Substitutions in a minibinder against a GntR family regulator

The target was a GntR family transcriptional regulator from Lactobacillaceae.

Target sequence: MEFKDNIPIYLQIEDLIRNNIVNNEYHLGDKIPSVRELSLELSVNINTVQKAISNLVDDGIVITKRGQGNFVTEDVSVIDKLRDDQIHEIVEEMYYALSALNLDNDQIISKVKTYIEKKGELKNGKRNRNKGFIIQ

Starting binder sequence: MSNEEFLRELFSLLDEVNIRVNRVRAQFAALRARGGLSPEAEEKKRELKEELKAMLQRIIERMENHPGNKEDERRLMRRIARLLDLLEEI

Predicted structure:
Amino acid sequence: MEFKDNIPIYLQIEDLIRNNIVNNEYHLGDKIPSVRELSLELSVNINTVQKAISNLVDDGIVITKRGQGNFVTEDVSVIDKLRDDQIHEIVEEMYYALSALNLDNDQIISKVKTYIEKKGELKNGKRNRNKGFIIQ
Amino acid sequence: MSNEEFLRELFSLLDEVNIRVNRVRAQFAALRARGGLSPEAEEKKRELKEELKAMLQRIIERMENHPGNKEDERRLMRRIARLLDLLEEI
Repeated sequence: MEFKDNIPIYLQIEDLIRNNIVNNEYHLGDKIPSVRELSLELSVNINTVQKAISNLVDDGIVITKRGQGNFVTEDVSVIDKLRDDQIHEIVEEMYYALSALNLDNDQIISKVKTYIEKKGELKNGKRNRNKGFIIQ
Repeated sequence: MSNEEFLRELFSLLDEVNIRVNRVRAQFAALRARGGLSPEAEEKKRELKEELKAMLQRIIERMENHPGNKEDERRLMRRIARLLDLLEEI
């Protein structure tokens, strides 16, 4: 894994773990690699990894079990919020990027709708059972 | 001012920076596509990036002077970090 130079490494490690949880690479209650294992795998100073893990513990995303290691929380509501927060960040970035191209809100909605309709047709072929999912 | 009102104000300021960062990004991407930036355009880019970084720093300082919910502080810091990343790419 390569880290971006302009973002603190500990934030990038936090995002890596959050993304693995949201994309189901880690499941509820799964054991996360130890701080030492992550330091070796990512080639990152152990104190930087510890900071990232400590922040995730403070957020309730990771649970430390003394003598056993670090685990993904078993609290579904925490994971649901994590997913919702990530979705919000994606939509926000899209909104501001499109607004910078002088699209108003109706134009943004129209462009997104058209794109999704095309992707749905390609992905599902002739199956359009969820055609109301996007409009509603 | 309540903590909720204070955080709403900080996120509103951050929205303003987000708008400006994306506008500058689009502007200079268009200029770069036309064959690069003149020395004057490069200097203007630098000035705008520094101005936007200064706005982000003021938001950080206001947050630090009003201690509150740590989760909200980390949310704000993650958004600031993403904007700093966008600025670097410009």

All the structures and binding effects here came from computation rather than measurement.

The first mutant carried R79Y, in the binder's third helix, and predicted affinity increased. R79 had formed a salt bridge with target E92, whereas the tyrosine only grazed target E92 and Y96. Meanwhile, binder R82 took up a salt bridge with E92, and binder E88 gained a hydrogen bond to target N6. Perhaps the neighboring arginine was the better partner for that acid. This mutant became the parent, the design on which further substitutions were made.

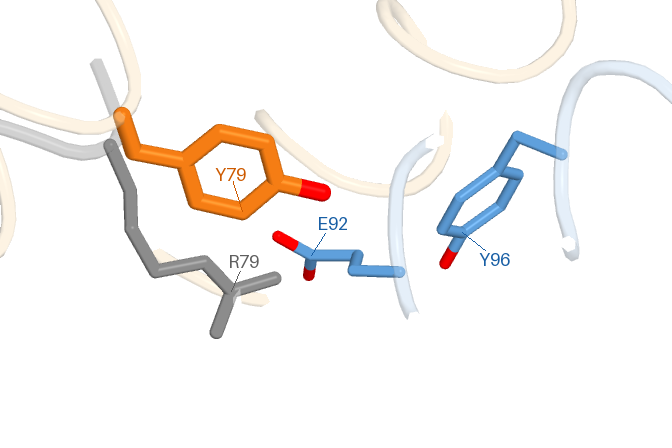
R79Y beside target E92 and Y96, with the old side chain gray, the new one orange and target residues blue. Dashes in these pictures mark polar contacts in a single prediction; the discussion ignores those that don't recur across predictions.

Next came N22Y, in the first helix, which decreased predicted affinity. Asparagine and tyrosine both rested against target Y96 and A97, so the larger ring found no new partner. Elsewhere, binder E71 lost a salt bridge with target K81, and binder E88 lost its hydrogen bond. The parent stayed.

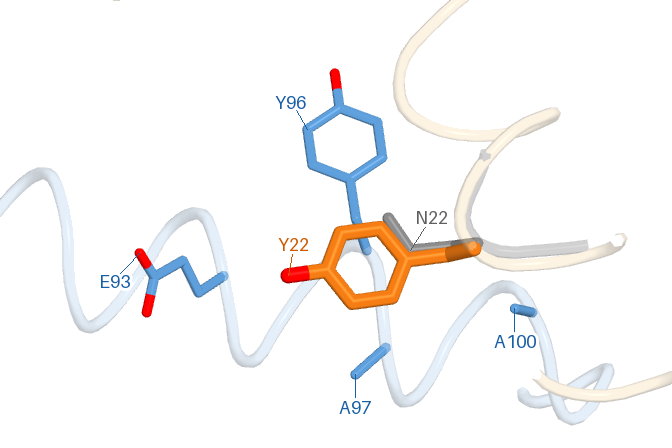
N22Y with target E93, Y96, A97 and A100.

With M77Y, in the third helix, predicted affinity increased. Methionine had touched only target L11, while tyrosine also reached I7 and P8 in a target loop. A broad ring probably covered this nonpolar patch better. Binder I60 also met target N6, and binder R74 moved from target N55 and D59 to L11 and R18. M77Y was carried forward.

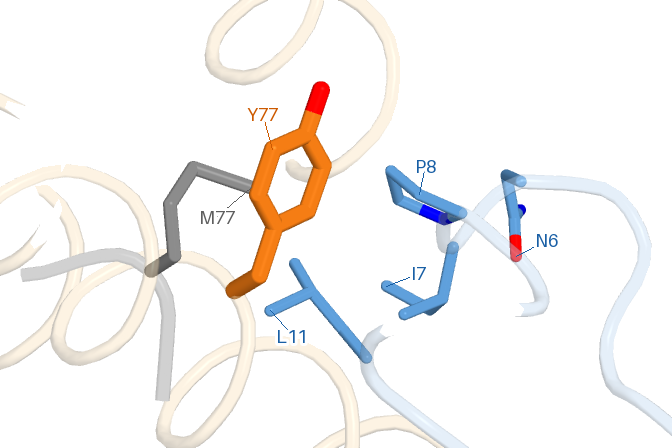
M77Y with target N6, I7, P8 and L11.

A26V+R74E changed the first and third helices together, and predicted affinity decreased. Alanine had only brushed target L101, and valine settled against both A100 and L101. The glutamate kept arginine's contact with target L11 but left R18, and lay near the target's acidic E14 and D59. Repulsion may have outweighed the added packing, although neither substitution was tested alone. Both were dropped.

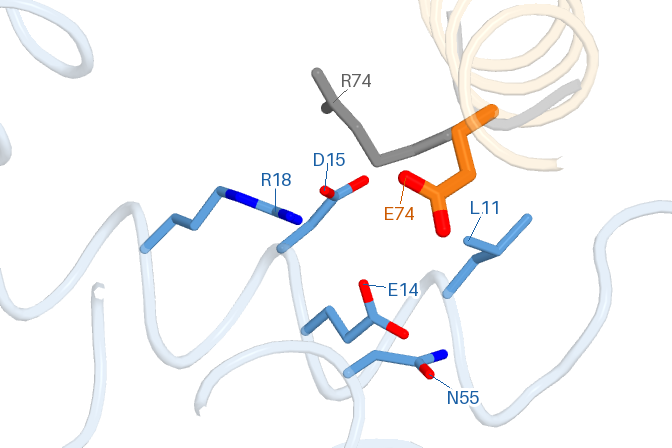
R74E with target L11, E14, D15, R18 and N55.

For I60Q+Y77I, in the second and third helices, predicted affinity decreased. Glutamine gave up the contact that I60 had made with target N6. Isoleucine at 77 kept target L11 but no longer reached I7 or P8, and binder I80 also lost I7. Uncovering the target loop was a plausible cause, though the cost could not be divided between the substitutions. Neither was kept.

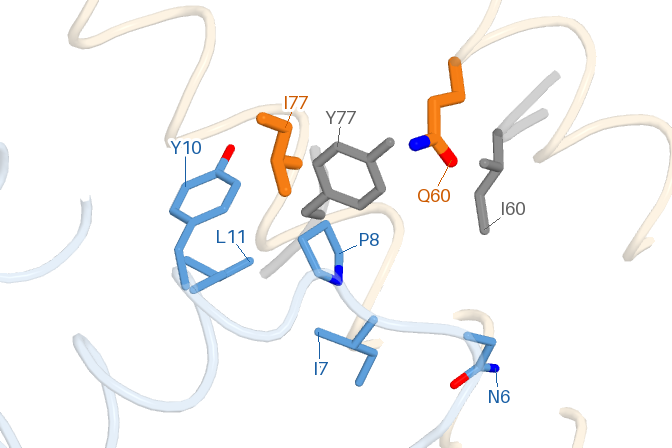
I60Q+Y77I with target N6, I7, P8, Y10 and L11.

N22Y was then made in the parent carrying M77Y+R79Y, and predicted affinity decreased sharply. The tyrosine again lay on target Y96 and A97, as asparagine had, while binder I19 gained contact with target S99 and A100. These contacts did not explain so large a loss. N22 remained.

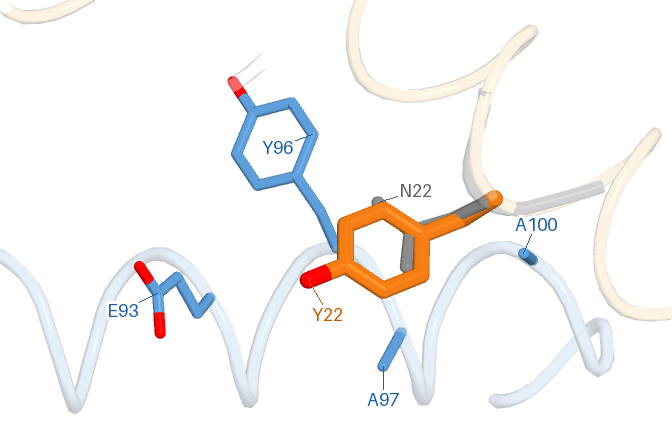
N22Y beside target E93, Y96, A97 and A100.

L13I, in the first helix, left predicted affinity about the same. Neither leucine nor its isomer made a lasting contact with the target, so the exchange presumably had little to act on. The parent was retained.

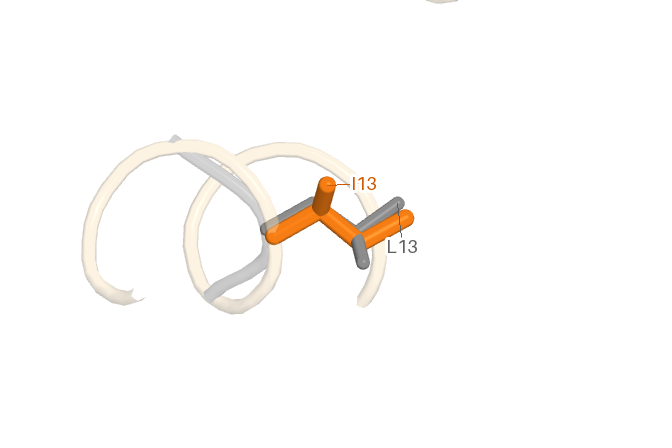
L13I, with no target residue near enough to draw.

After R78S, in the third helix, predicted affinity was essentially unchanged. Arginine had formed salt bridges with target D15 and E89. Serine offered a hydrogen bond to E89 instead, and binder R82 gained a salt bridge with that same acid, which may have made up the difference. The parent kept R78.

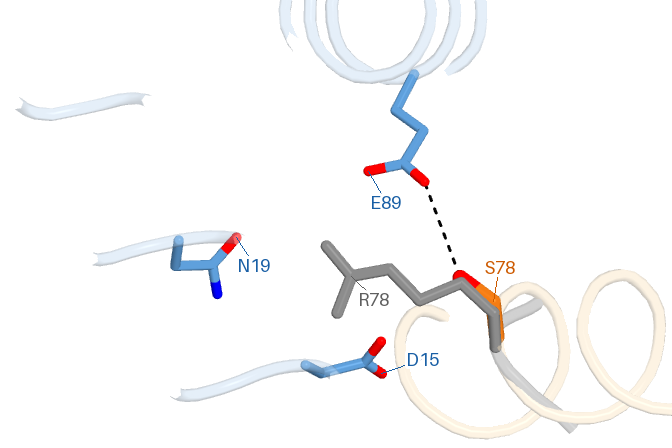
R78S with target D15, N19 and E89.

R82E, one turn along the same helix, brought a large decrease in predicted affinity. Arginine had leaned on target E89 and formed salt bridges with target E92 and E93. Glutamate still touched E89, but now put a negative charge beside E89 and E92. The reversal most likely turned attraction into repulsion along this acidic face, and it was discarded.

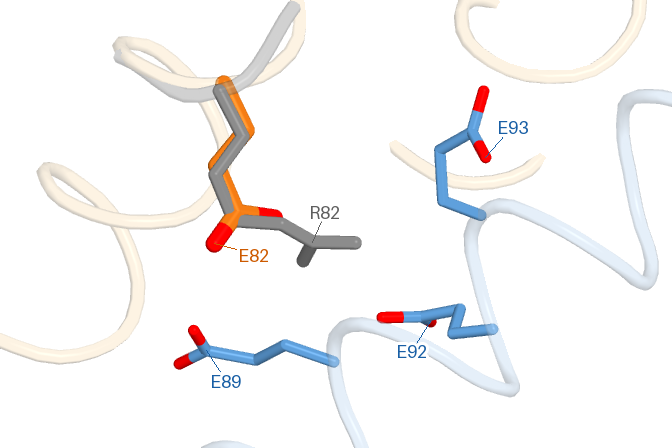
R82E with target E89, E92 and E93.

With R23Q, in the first helix, predicted affinity held roughly steady. Arginine had rested on target A100, which glutamine scarcely reached. That contact apparently contributed little, and there had been no salt bridge to lose. The parent did not change.

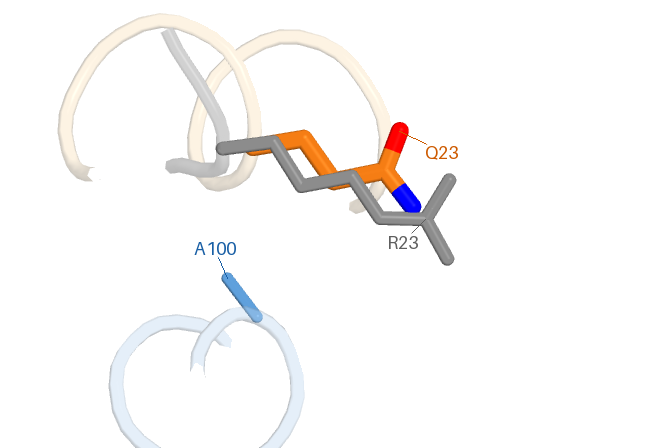
R23Q with target A100.

E16T+I19L, both in the first helix, increased predicted affinity. Position 16 had no stable contact with the target before or after. At 19, isoleucine had touched target Y96, while leucine spread over Y96, S99 and A100. Leucine branches farther from the backbone, which may have suited this stretch of target helix, but no mutant separated its effect from that of E16T. Both joined the parent.

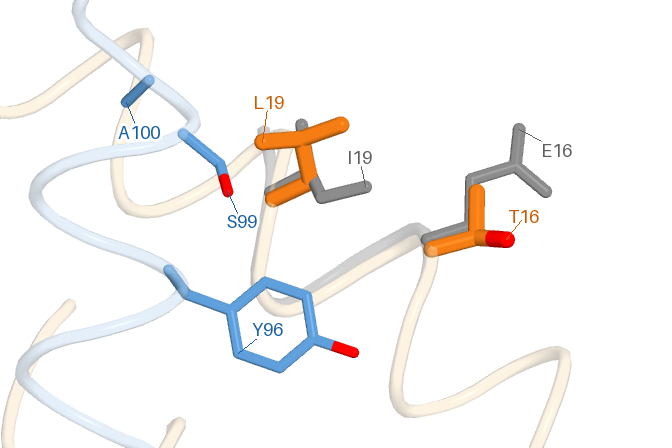
E16T+I19L with target Y96, S99 and A100.

When Y79M was introduced in the third helix, predicted affinity decreased steeply. In this parent the tyrosine lay against target E92, which methionine only skimmed. Binder L19 also lost target Y96, and binder R74 lost target L11. The rigid ring may have helped seat the wider interface in a way that a flexible chain could not. Y79 stayed.

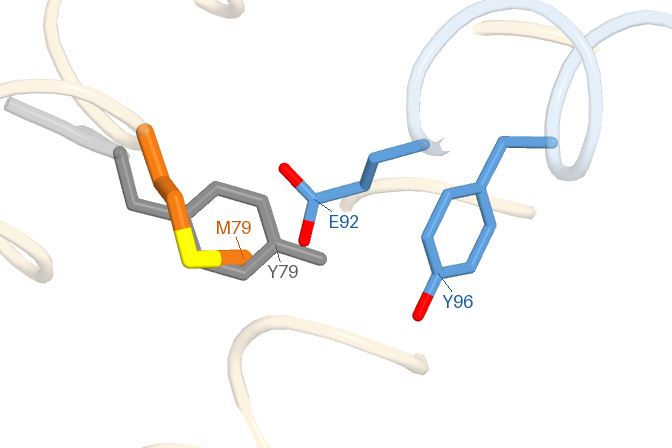
Y79M with target E92 and Y96.

The first-helix pair N18H+N22Y decreased predicted affinity. Histidine kept the asparagine's contact with target Y96 and added E92, while tyrosine kept target Y96 and A97 and added E93. However, binder R78 lost its salt bridge with target E89 and sat near the like-charged target R18. The bulkier rings may have disturbed the fit of the neighboring helix. The pair was set aside.

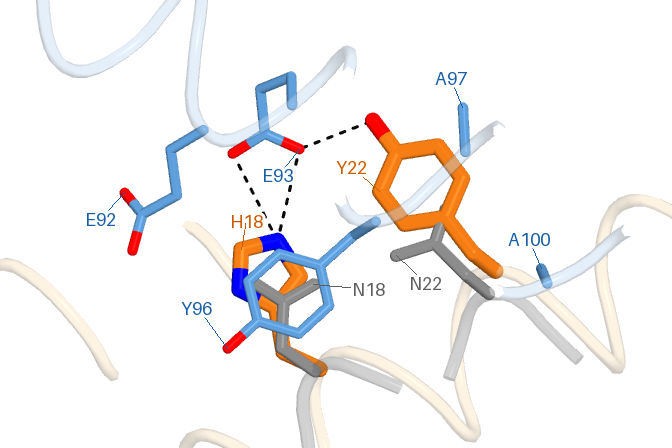
N18H+N22Y with target E92, E93, Y96, A97 and A100.

Y79R restored the starting residue, and predicted affinity decreased greatly. Arginine touched target E92, as tyrosine had, and formed a salt bridge with it, but binder R82 lost its own bridge to that acid. This mirrored the first mutant and suggested that the arginines competed for one partner. The parent kept its tyrosine.

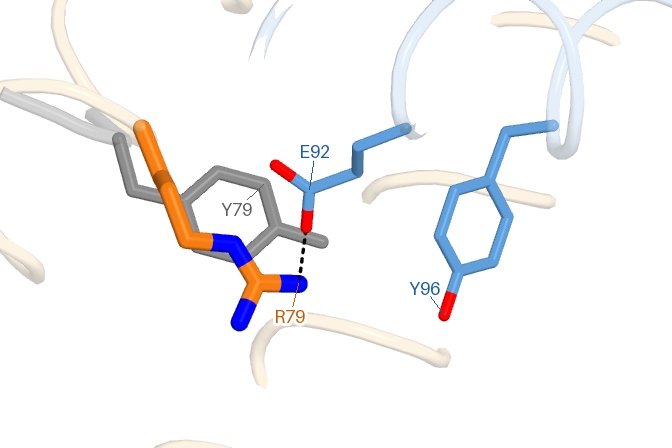
Y79R with target E92 and Y96.

For E9L+Y79R, there was a large decrease in predicted affinity. Position 9, in the first helix, made no persistent target contact with either side chain. R79 again paired with target E92 at the expense of binder R82, and binder L84 lost target I7. Since Y79R alone had been similarly costly, it probably accounted for the result. Neither substitution was adopted.

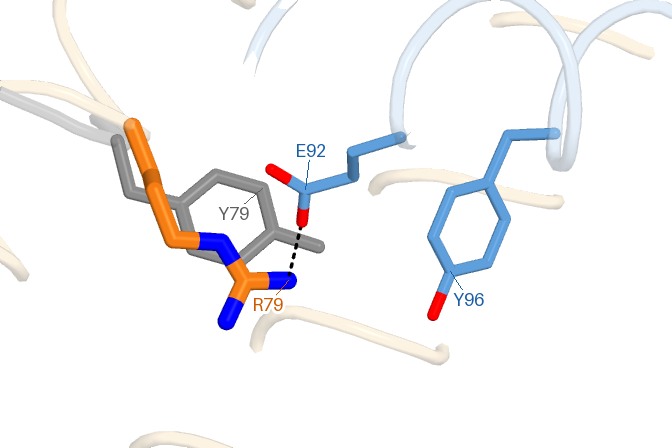
Y79R, from E9L+Y79R, with target E92 and Y96.

K70E+Y79R, both in the third helix, decreased predicted affinity markedly. Position 70 exchanged a hydrogen bond to target N55 for a salt bridge with target K51. R79 once more displaced binder R82 from target E92, and binder L19 lost target Y96. The new bridge evidently did not offset Y79R, and the parent stood.

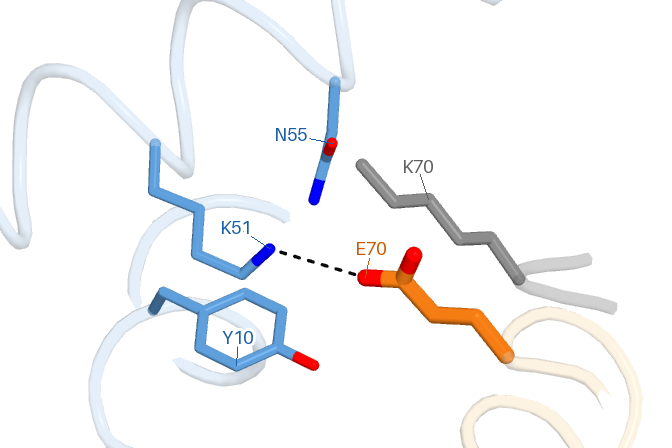
K70E with target Y10, K51 and N55.

With N18H on its own, predicted affinity decreased. Asparagine had touched only target Y96, and histidine added contact with target E92 and a hydrogen bond to E93. Elsewhere, binder A81 lost target K4, binder R74 lost target R18, and binder R78 came near that same positive residue. Those changes may have cost more than the local gains were worth. N18 was retained.

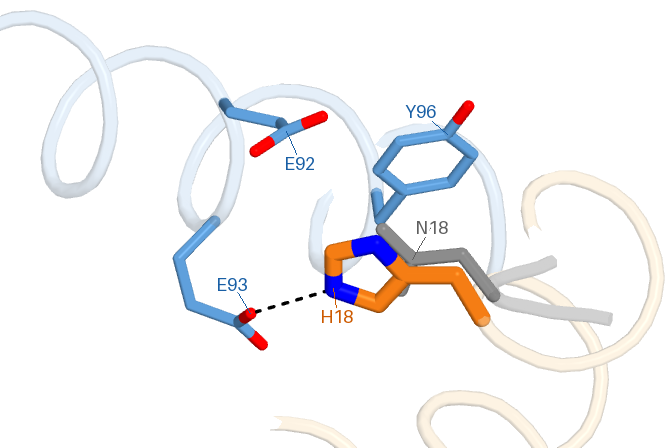
N18H with target E92, E93 and Y96.

The best design overall carried E16T+I19L+M77Y+R79Y. Its predicted affinity had increased greatly over the start, and its interface was modelled with confidence.

Final binder sequence: MSNEEFLRELFSLLDTVNLRVNRVRAQFAALRARGGLSPEAEEKKRELKEELKAMLQRIIERMENHPGNKEDERRLYRYIARLLDLLEEI

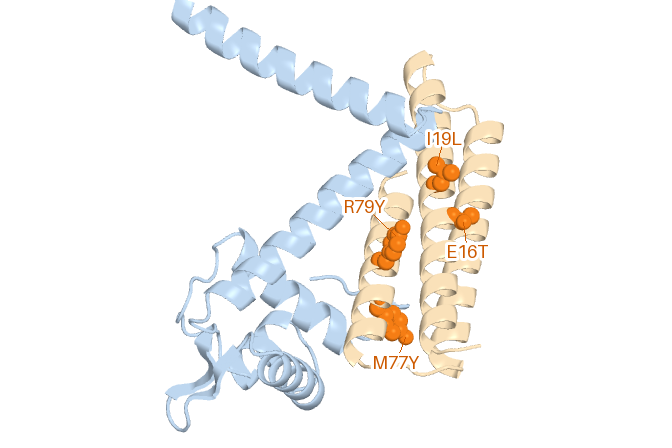
The whole final complex, with the target pale blue, the binder pale orange and side chains that differ from the start as orange spheres.

Taken together, the predictions favored a binder that covered two largely nonpolar patches and met the target's acidic face with a well-placed positive charge. At target I7, P8 and L11, they favored a broad aromatic ring at binder 77, with binder I60, I80, A81 and L84 lining the target loop and binder D85 pairing with target K4. Around target Y96 to A100, they favored leucine at binder 19, tested only alongside T16, flanked by compact asparagines at 18 and 22. Facing target E89 and E92, they favored arginine at binder 82 and tyrosine at 79. Binder positions 13, 23 and 78 tolerated the substitutions tried.

The predictions disfavored an acid at binder 82, and possibly at 74, bulky rings at 18 or 22, and methionine or a competing arginine at 79. An added contact or salt bridge was no guarantee of higher predicted affinity, especially when contacts elsewhere were lost along with it.